Substitutions in an antibody Fv directed at a Klebsiella/Raoultella prophage protein

The target is a prophage protein from the Klebsiella/Raoultella group, possibly a single domain of it.

Target sequence: MNTEYFNGLKAGFKGAPLDAENAIFPVVDMINAASFLLRTAGRHETGMILLEIAEEYASLVAENINRGDTEAHDE

Starting Fv, numbered sequentially along each chain: VH: EVQLVESGGGVVQPGGSLRLSCVASGFTFSYYSMNWVRQAPGKGLEWVAFVYYVVDLKYYAESVRGRFTISRDDSKNTVFLQMDSLRPEDTAIYYCAKGAGGYYEMLRGLALDHWGQGTLVTVSS VL: QSALTQPASVSGSPGQSITISCTGTTSDIGGDGYVSWYQQHPGKAPKAIIFDNSKRPSGISNRFSGSKFGNTASLTISGLQAEDEADYYCAALGGEFTLLFGGGTKVTVL

Predicted starting complex, target first:
């Protein structure tokens, strides 16, 4: 993930936690909500949109951890 | 104690604009989705708009889509409703309502557990 | 406008039980749908009395109970009292995170 795209995602999720311990809960919540919508007649498109948002947020959190972990190793 | 206080209602001509505000207290505002619901004189409740708390995800009733904009400022514990191109049928009491879901309960954000007292919007010529 | 159908009025005598129906579709009330109920006294803001189909918020009497079967949700008020005279609205999640309200039911205590 390049830095410009990473920063764009961070801006889109302003106010959301980026550490793994706290971020896992919104990720689980969004996946549960998407799963519910995908199984409900007439809500498939909305469920797919929410699943994409959940993927983007989870990817942002993972990249944030990797950048922090990589910086610690470079010492 | 949860409190929601709406303001910004008034009388406006058709085609005009108004901006409603709702100031929240008594809970961690940034953890909850917020809603606007309206009630025309002598009529039932009509949901108007929703804003999520984790990401800028906004949804609108078809009757207001393209004319109304919901937004929130978590630093001021405030949710807004910008109403443009107002019509006589937009005349109603507008209620601010807090979603029941906590930080991780997106779907429960559509259950409205606390309501303000409302602000009256009248659209007439 | 209302996607959810409620009777316009329901009446009962003090001490009786009454039930208010709320009918929708498999896309809102049916299946794993989320239903809430609101009470509104004249001139007052609505108040949540049931959420998650059957759960009561803190401070709501256990005389109020919610249930659903198929595409119909039900609010039951047992031990009917004069202060229960109000308008009652059901709500359910529609498509794309929209909230659908029923048309409302006026409860009269005789």
């Amino acid at each position: 993930m390049n830095t410009e795209y990473f920063n764009g995602l961070k801006a889109g999720f302003k106010g959301a936690p980026l550490d793994a311990e706290n971020a896992i809960f919104p990720v689980v919540d969004m996946i549960n909500a998407a799963s519910f919508l995908l199984r409900t007649a007439g809500r498939h498109e909305t469920g797919m949109i929410l699943l994409e948002i959940a993927e983007e947020y989870a990817s942002l959190v993972a990249e944030n951890i990797n950048r922090g972990d990589t910086e610690a190793h470079d010492e | 104690e949860v409190q929601l206080v709406e303001s910004g209602g008034g009388v406006v001509q058709p085609g005009g604009s108004l901006r409603l505000s709702c100031v929240a207290s008594g809970f961690t505002f940034s953890y909850y989705s917020m809603n606007w619901v309206r009630q025309a004189p002598g009529k039932g409740l009509e949901w108007v708009a929703f804003v999520y708390y984790v990401v800028d995800l906004k949804y609108y009733a078809e009757s207001v889509r393209g004319r109304f904009t919901i937004s929130r400022d978590d630093s001021k514990n405030t949710v807004f409703l910008q109403m443009d191109s107002l019509r006589p049928e937009d005349t109603a009491i507008y209620y601010c309502a807090k979603g029941a879901g906590g930080y991780y309960e997106m779907l429960r954000g559509l259950a409205l557990d606390h309501w303000g007292q409302g602000t009256l919007v009248t659209v007439s010529s | 406008q209302s996607a959810l159908t409620q009777p316009a009025s329901v009446s009962g005598s003090p001490g009786q039980s009454i039930t208010i129906s709320c009918t929708g579709t498999t896309s809102d009330i049916g299946g794993d749908g989320y239903v809430s109920w609101y009470q509104q006294h004249p001139g007052k803001a609505p108040k949540a009395i049931i959420f998650d189909n059957s759960k009561r918020p803190s401070g709501i009497s256990n005389r109020f109970s919610g249930s659903k079967f198929g595409n119909t949700a039900s609010l039951t008020i047992s031990g009917l009292q004069a202060e229960d005279e109000a308008d009652y609205y059901c709500a359910a999640l529609g498509g794309e995170f929209t909230l659908l309200f029923g048309g409302g039911t006026k409860v009269t205590v005789l």

All structures and binding outcomes described here are predictions from a model, not measurements.

Trial 1. VH M106F + VL F97W is predicted to help binding. The starting design cannot be placed reliably on the target, whereas this variant adopts a defined pose. VH F106, in CDR-H3, rests against target A33 and L50 and forms a backbone hydrogen bond to target D29, while VL W97, in CDR-L3, lies against target L37. Larger aromatic side chains plausibly suit this nonpolar helical surface, although their separate contributions are unknown. Both are carried forward in the running best.

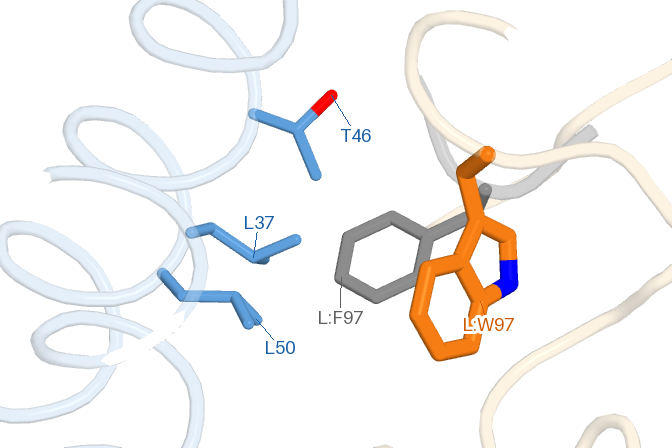
VL F97W near target L37, T46 and L50, with the old side chain in gray, the new one in orange and target residues in blue, as in all close-ups. Only one of the repeated predictions is pictured each time, with dashes for its possible hydrogen bonds; some don't hold up in repeat predictions, and the text doesn't count them.

Trial 2. The VH E105N + VL E96D variant is predicted to bind worse than the running best, and its pose is uncertain. VH E105, in CDR-H3, had hydrogen-bonded to target D29 through its backbone. VL E96, in CDR-L3, had leaned against target R43 and hydrogen-bonded to both the side chain and backbone of target T46, despite the like charge of nearby target E45. Aspartate keeps the charge but is one methylene shorter, so it may fail to reach T46. The pair is discarded.

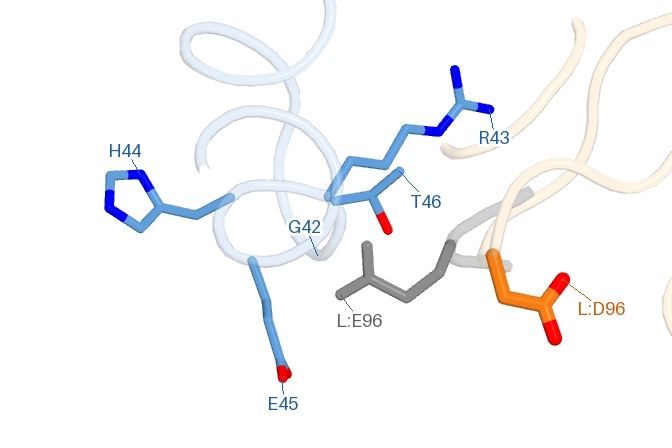
VL E96D beside target G42, R43, H44, E45 and T46.

Trial 3. For VH Y104M + VL L93A, the computed verdict is detrimental. No dependable pose remains, and neither substitution is kept. VH Y104, in CDR-H3, had set its ring against target F25, and VL L93, in CDR-L3, had met target R43 through both close packing and a backbone hydrogen bond. Methionine gives up the aromatic ring and alanine most of the leucine side chain, so either could loosen the fit.

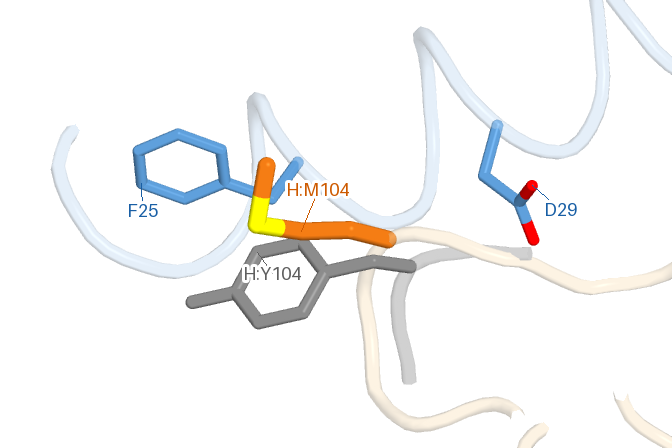
VH Y104M with target F25 and D29.

Trial 4. In the presence of VH Y104I + VL G94W, predicted binding is greatly diminished. The model no longer settles on a pose, and the running best stands. Isoleucine is shorter than tyrosine and branches near the backbone, which may make it a poor partner for target F25. VL G94, in CDR-L3, had only grazed target R43, but tryptophan there may crowd the loop or prevent a backbone conformation that glycine allows.

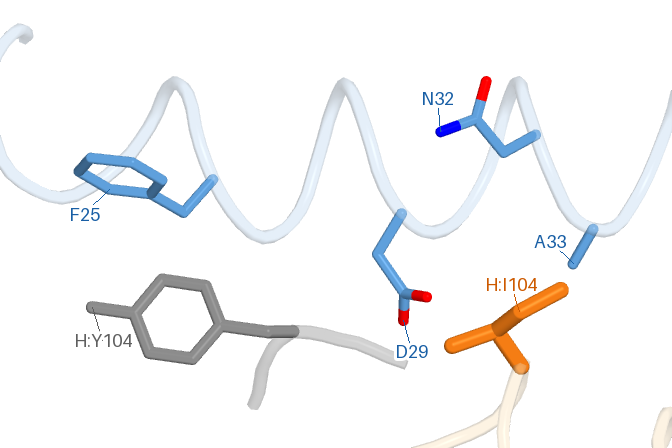
VH Y104I, overlaid on the earlier design's pose, with target F25, D29, N32 and A33.

Trial 5. VH L57A + VL G94Y is computed to be far worse. The variant has no well-defined placement and is dropped. VH L57, in CDR-H2, had made light contact with target I49, L50 and I53, a hydrophobic patch probably beyond the reach of alanine. VL G94 again gives way to a large ring next to target R43. The recurrence casts suspicion on bulk at that position, although each instance involves a second change.

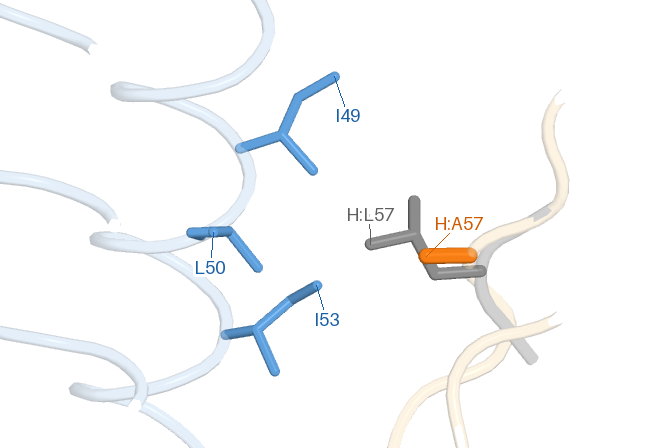
VH L57A, overlaid on the earlier design's pose, with target I49, L50 and I53.

Trial 6. With VL G94R + VL G95R in place, predicted binding is weaker than for the running best. The pose becomes unreliable, and the glycines are retained. Both sit beside target R43, G94 brushing it and G95 forming a backbone hydrogen bond to it. Two arginines would bring positive charge up to a positive target residue while restricting the CDR-L3 backbone. Loss of glycine at VL 94 is common to this trial and the previous two, suggesting a need for a small, flexible residue.

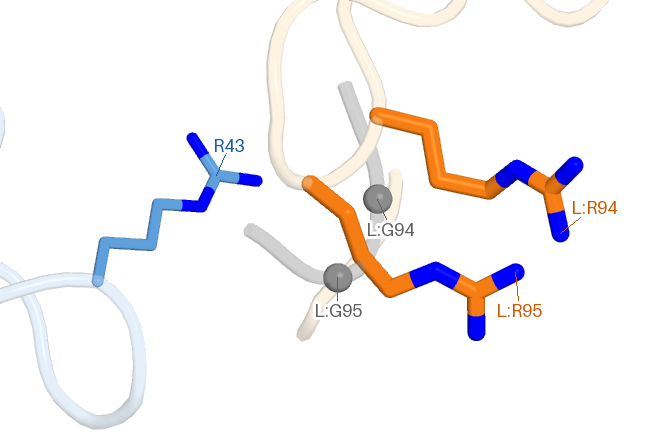
VL G94R + VL G95R beside target R43.

Trial 7. VH E105N on its own seems, in the model, to help binding, and it enters the running best. The backbone hydrogen bond from this position to target D29 persists, and VH Y52 gains a hydrogen bond to the same aspartate. A neutral amide probably suits the surroundings of D29 better than a second carboxylate. Because the background is the same as in trial 2, the loss there can be traced to VL E96D, either alone or through its combination with N105.

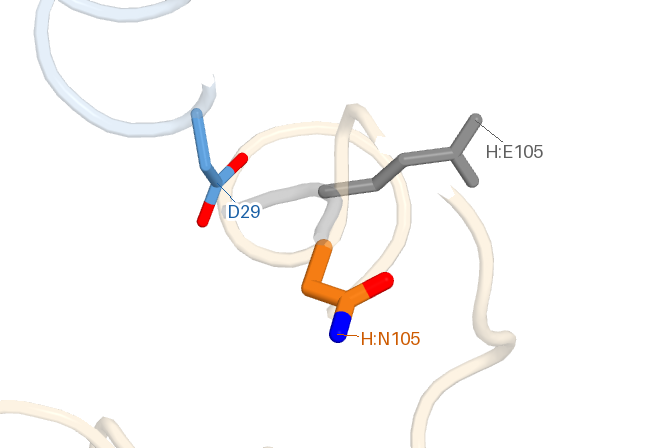
VH E105N with target D29.

Trial 8. The VH L57V + VL E96Y variant is expected to bind far worse. It lacks a credible pose and is set aside. Valine shortens a VH side chain that only just reached target I49, L50 and I53. VL E96 had fitted against target R43 and E45 while hydrogen-bonding to T46, an arrangement that a bulky tyrosine is unlikely to reproduce. Any benefit from removing the like charge near E45 is evidently insufficient to rescue the pair.

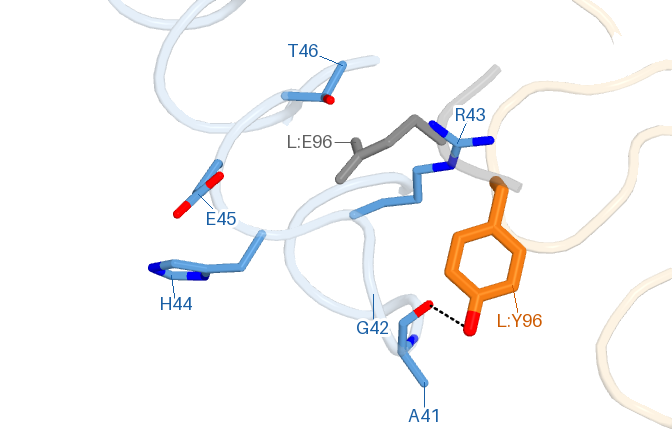
VL E96Y among target A41, G42, R43, H44, E45 and T46.

Trial 9. VH V54L + VH Y103S is judged beneficial by the model and joins the running best. In CDR-H2, VH L54 keeps the contacts of valine with target F13, P26 and M30 and extends to target Y57, which suggests that it fills this hydrophobic pocket more fully. In CDR-H3, VH S103 gives up the contact of tyrosine with target F25 and makes no lasting one of its own. The hydrogen bond from VH Y52 to target D29 also disappears. Leucine is the more obvious source of the gain, but it is not tested alone.

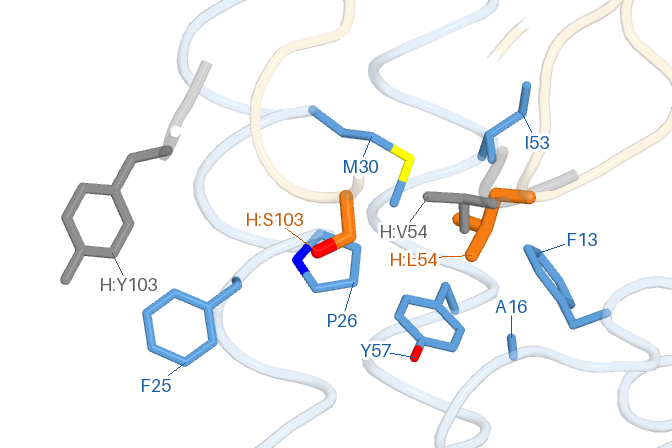
VH V54L + VH Y103S with target F13, A16, F25, P26, M30, I53 and Y57.

Trial 10. In the presence of VH S103D + VL L93V, modelled binding appears diminished, and neither is adopted. VH D103 just reaches target D29, bringing two negative charges together. VL V93 preserves both the packing and the backbone hydrogen bond of leucine with target R43, but the contacts around it change. The other CDR-L3 backbone bond to R43 moves from VL G95 to G94, and VL E96 no longer lies against target R43 and E45. Either repulsion or this rearrangement could account for the loss.

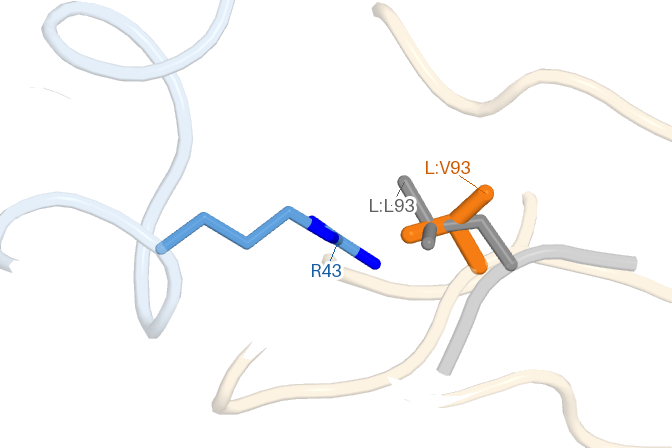
VL L93V beside target R43.

Trial 11. For VH Y52H + VH S103I, the prediction is worse binding, so the running best is unchanged. VH Y52, in CDR-H2, had rested on target M30, whereas the smaller, more polar histidine loses that contact and only skims target L50. VH I103 gains contacts with target F25 and P26 that serine lacked. Added nonpolar contact therefore does not guarantee improvement, and the ring against M30 may matter more than anything position 103 supplies.

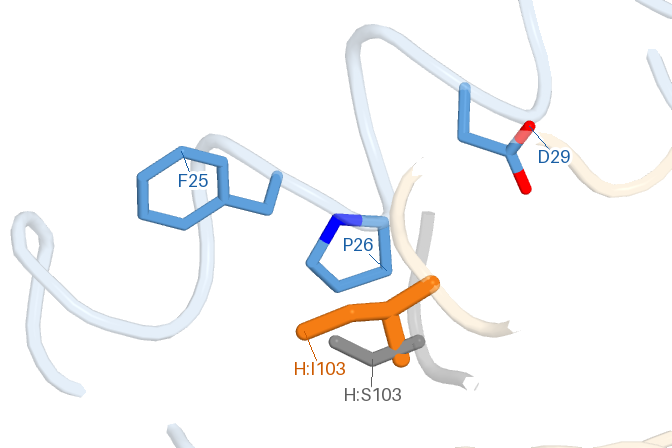
VH S103I with target F25, P26 and D29.

Trial 12. With VH L54T + VL D32S in place, computed binding is much weaker than for the running best. The pose is no longer trustworthy, and both are rejected. Threonine brings a shorter side chain and a hydroxyl to the pocket of target F13, P26, M30 and Y57, where a polar group would probably be poorly satisfied. VL D32, in CDR-L1, had lain against target F36, a contact that the smaller serine may not maintain.

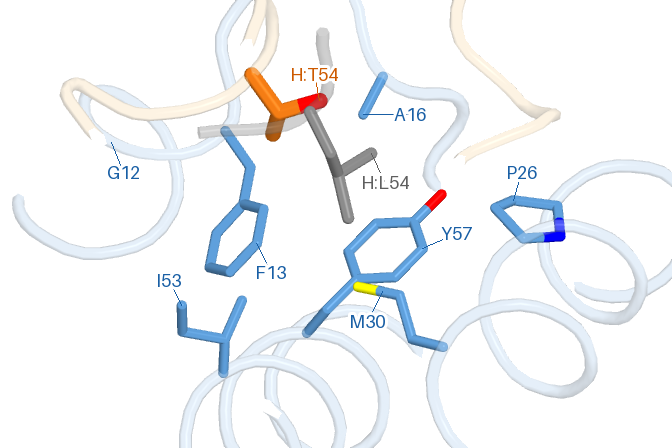
VH L54T with target G12, F13, A16, P26, M30, I53 and Y57.

Trial 13. VH L54R + VL E96I is predicted to hurt binding severely. The model cannot position the variant with confidence, and it is not retained. Arginine introduces a long, charged side chain where leucine met target F13, P26, M30 and Y57. Isoleucine at VL 96 has no side-chain group that could hydrogen-bond to target T46. Each substitution thus appears to mismatch its site, one placing charge in a nonpolar pocket and the other removing polarity from a polar contact.

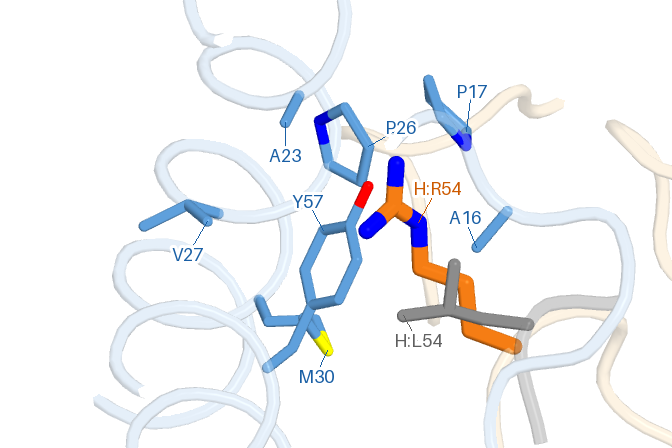
VH L54R, overlaid on the earlier design's pose, with target A16, P17, A23, P26, V27, M30 and Y57.

Trial 14. The VH L107M + VL L93D variant is modelled as binding far worse. Its placement is unresolved, and it is discarded. VH L107, in CDR-H3, had nestled against target A33, F36 and L37, and methionine, although hydrophobic, is more flexible and differently shaped. Aspartate at VL 93 might seem a natural partner for target R43, but leucine had used packing and a backbone bond there, with no need for charge. Which change does the damage is unclear.

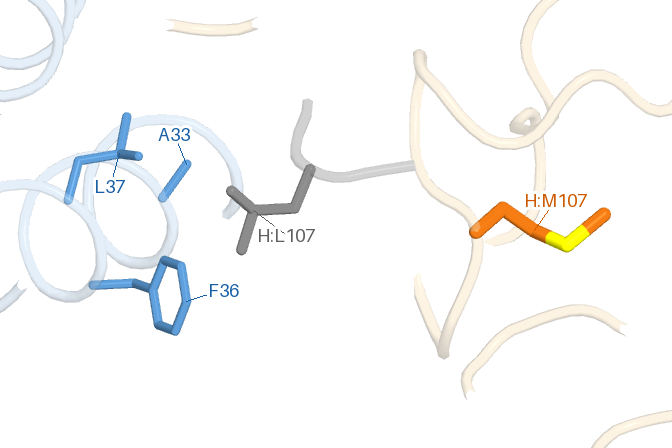
VH L107M, overlaid on the earlier design's pose, with target A33, F36 and L37.

Trial 15. For VH Y104V + VH L107R, the computed verdict is strongly detrimental. No convincing pose emerges, and the running best stays. Valine, like isoleucine in trial 4, is branched and may be too short to replace tyrosine against target F25. Arginine at VH 107 would press a charge onto target A33, F36 and L37, none of which has a side chain able to compensate it.

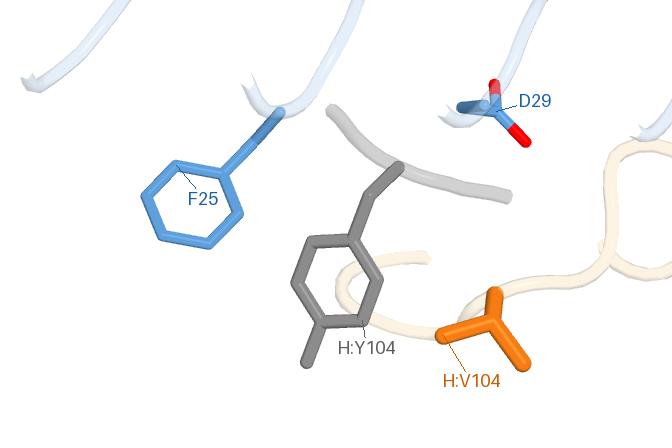
VH Y104V, overlaid on the earlier design's pose, with target F25 and D29.

Trial 16. In the presence of VH Y52F + VH Y104R, predicted binding is enhanced, and the pair becomes part of the running best. VH F52 still rests on target M30, so the tyrosine hydroxyl appears dispensable. VH R104 keeps the contact with target F25 and adds P26. Elsewhere, VH Y53 gains contact with target P26 and D29, and VL E96 gains a hydrogen bond to the backbone of target E45. Position 104 evidently need not be aromatic. Arginine may offer useful reach together with a favorable charge near D29, although no salt bridge is seen and its effect is not separated from that of F52.

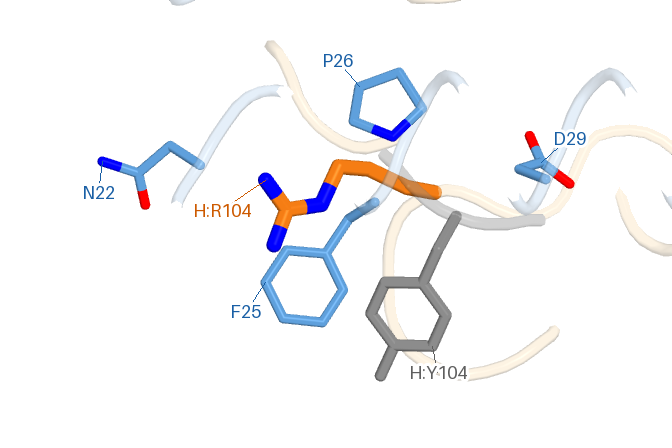
VH Y104R with target N22, F25, P26 and D29.

Trial 17. VH R104D + VL D32R is computed to be worse and is not kept. VH D104 loses target F25 and P26 and makes only glancing contact with the like-charged D29, whereas VL R32 meets target F36 as aspartate did. VH S103 picks up target P26, VH N105 bonds through its backbone to D29, and VL L93 settles against R43. Against these gains, VH Y53 loses its packing with D29, VH F106 leaves target T46, and VL E96 loses its bond to the E45 backbone. The short, acidic residue at VH 104 is the likelier cause, though it is not isolated.

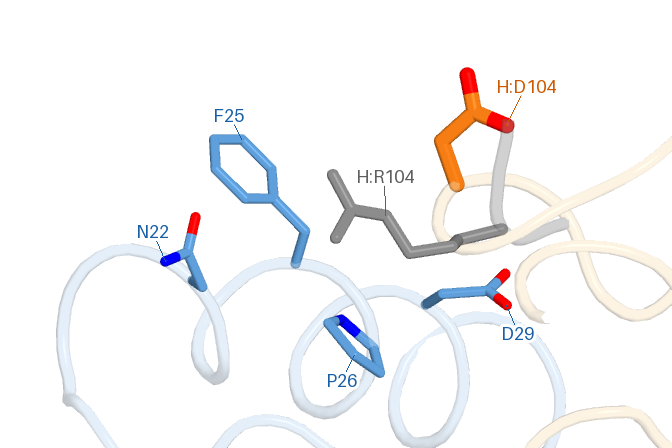
VH R104D with target N22, F25, P26 and D29.

The best design overall is that of trial 16, which carries VH Y52F + V54L + Y103S + Y104R + E105N + M106F and VL F97W. It has a confidently modelled interface and is predicted to bind far better than the starting design.

Final Fv: VH: EVQLVESGGGVVQPGGSLRLSCVASGFTFSYYSMNWVRQAPGKGLEWVAFVFYLVDLKYYAESVRGRFTISRDDSKNTVFLQMDSLRPEDTAIYYCAKGAGGSRNFLRGLALDHWGQGTLVTVSS VL: QSALTQPASVSGSPGQSITISCTGTTSDIGGDGYVSWYQQHPGKAPKAIIFDNSKRPSGISNRFSGSKFGNTASLTISGLQAEDEADYYCAALGGEWTLLFGGGTKVTVL

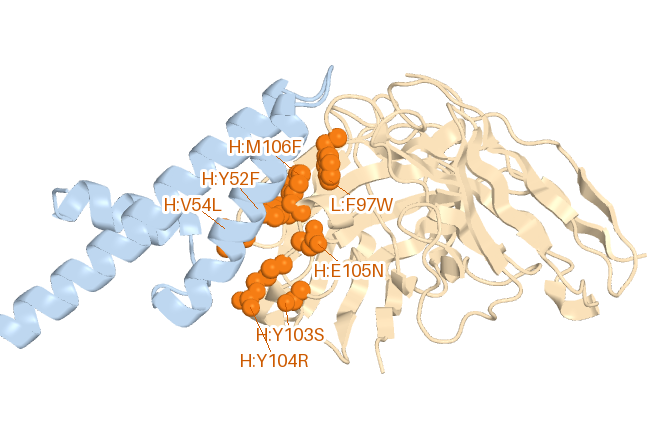
The whole final complex, with the target in pale blue, the binder in pale orange and side chains that differ from the start as orange spheres.

For this target, the predictions favor hydrophobic side chains along the helical surface. In CDR-H2, these are phenylalanine at VH 52 against target M30, leucine at VH 54 in the pocket of target F13, P26, M30 and Y57, valine at VH 55 against target F13 and I53, and leucine at VH 57 against target I49. VH F106 covers target A33, T46 and L50, VH L107 covers target A33, F36 and L37, and VL W97 adds to the contact with L37. VL D32 and Y34 also meet target F36.

Around target F25, P26 and D29, the predictions favor a long side chain such as arginine at VH 104 and neutral residues at VH 103 and 105, with VH Y53 and the backbone of VH F106 hydrogen-bonding to D29. Target R43 is held by backbone hydrogen bonds from VL S27, L93 and G95, with glycine preferred at VL 94 and 95. Glutamate at VL 96 appears to have the length and polarity to bond to target T46 and the E45 backbone, and VH Y59 also bonds to T46.

The predictions argue against acidic side chains near target D29, polar or charged residues at VH 54 and 107, shorter residues at VH 57, bulk at VL 94, and replacement of VL L93 or E96. Since nearly all substitutions are tested in pairs, most of these preferences remain inferences, with the benefit of VH E105N the most directly supported.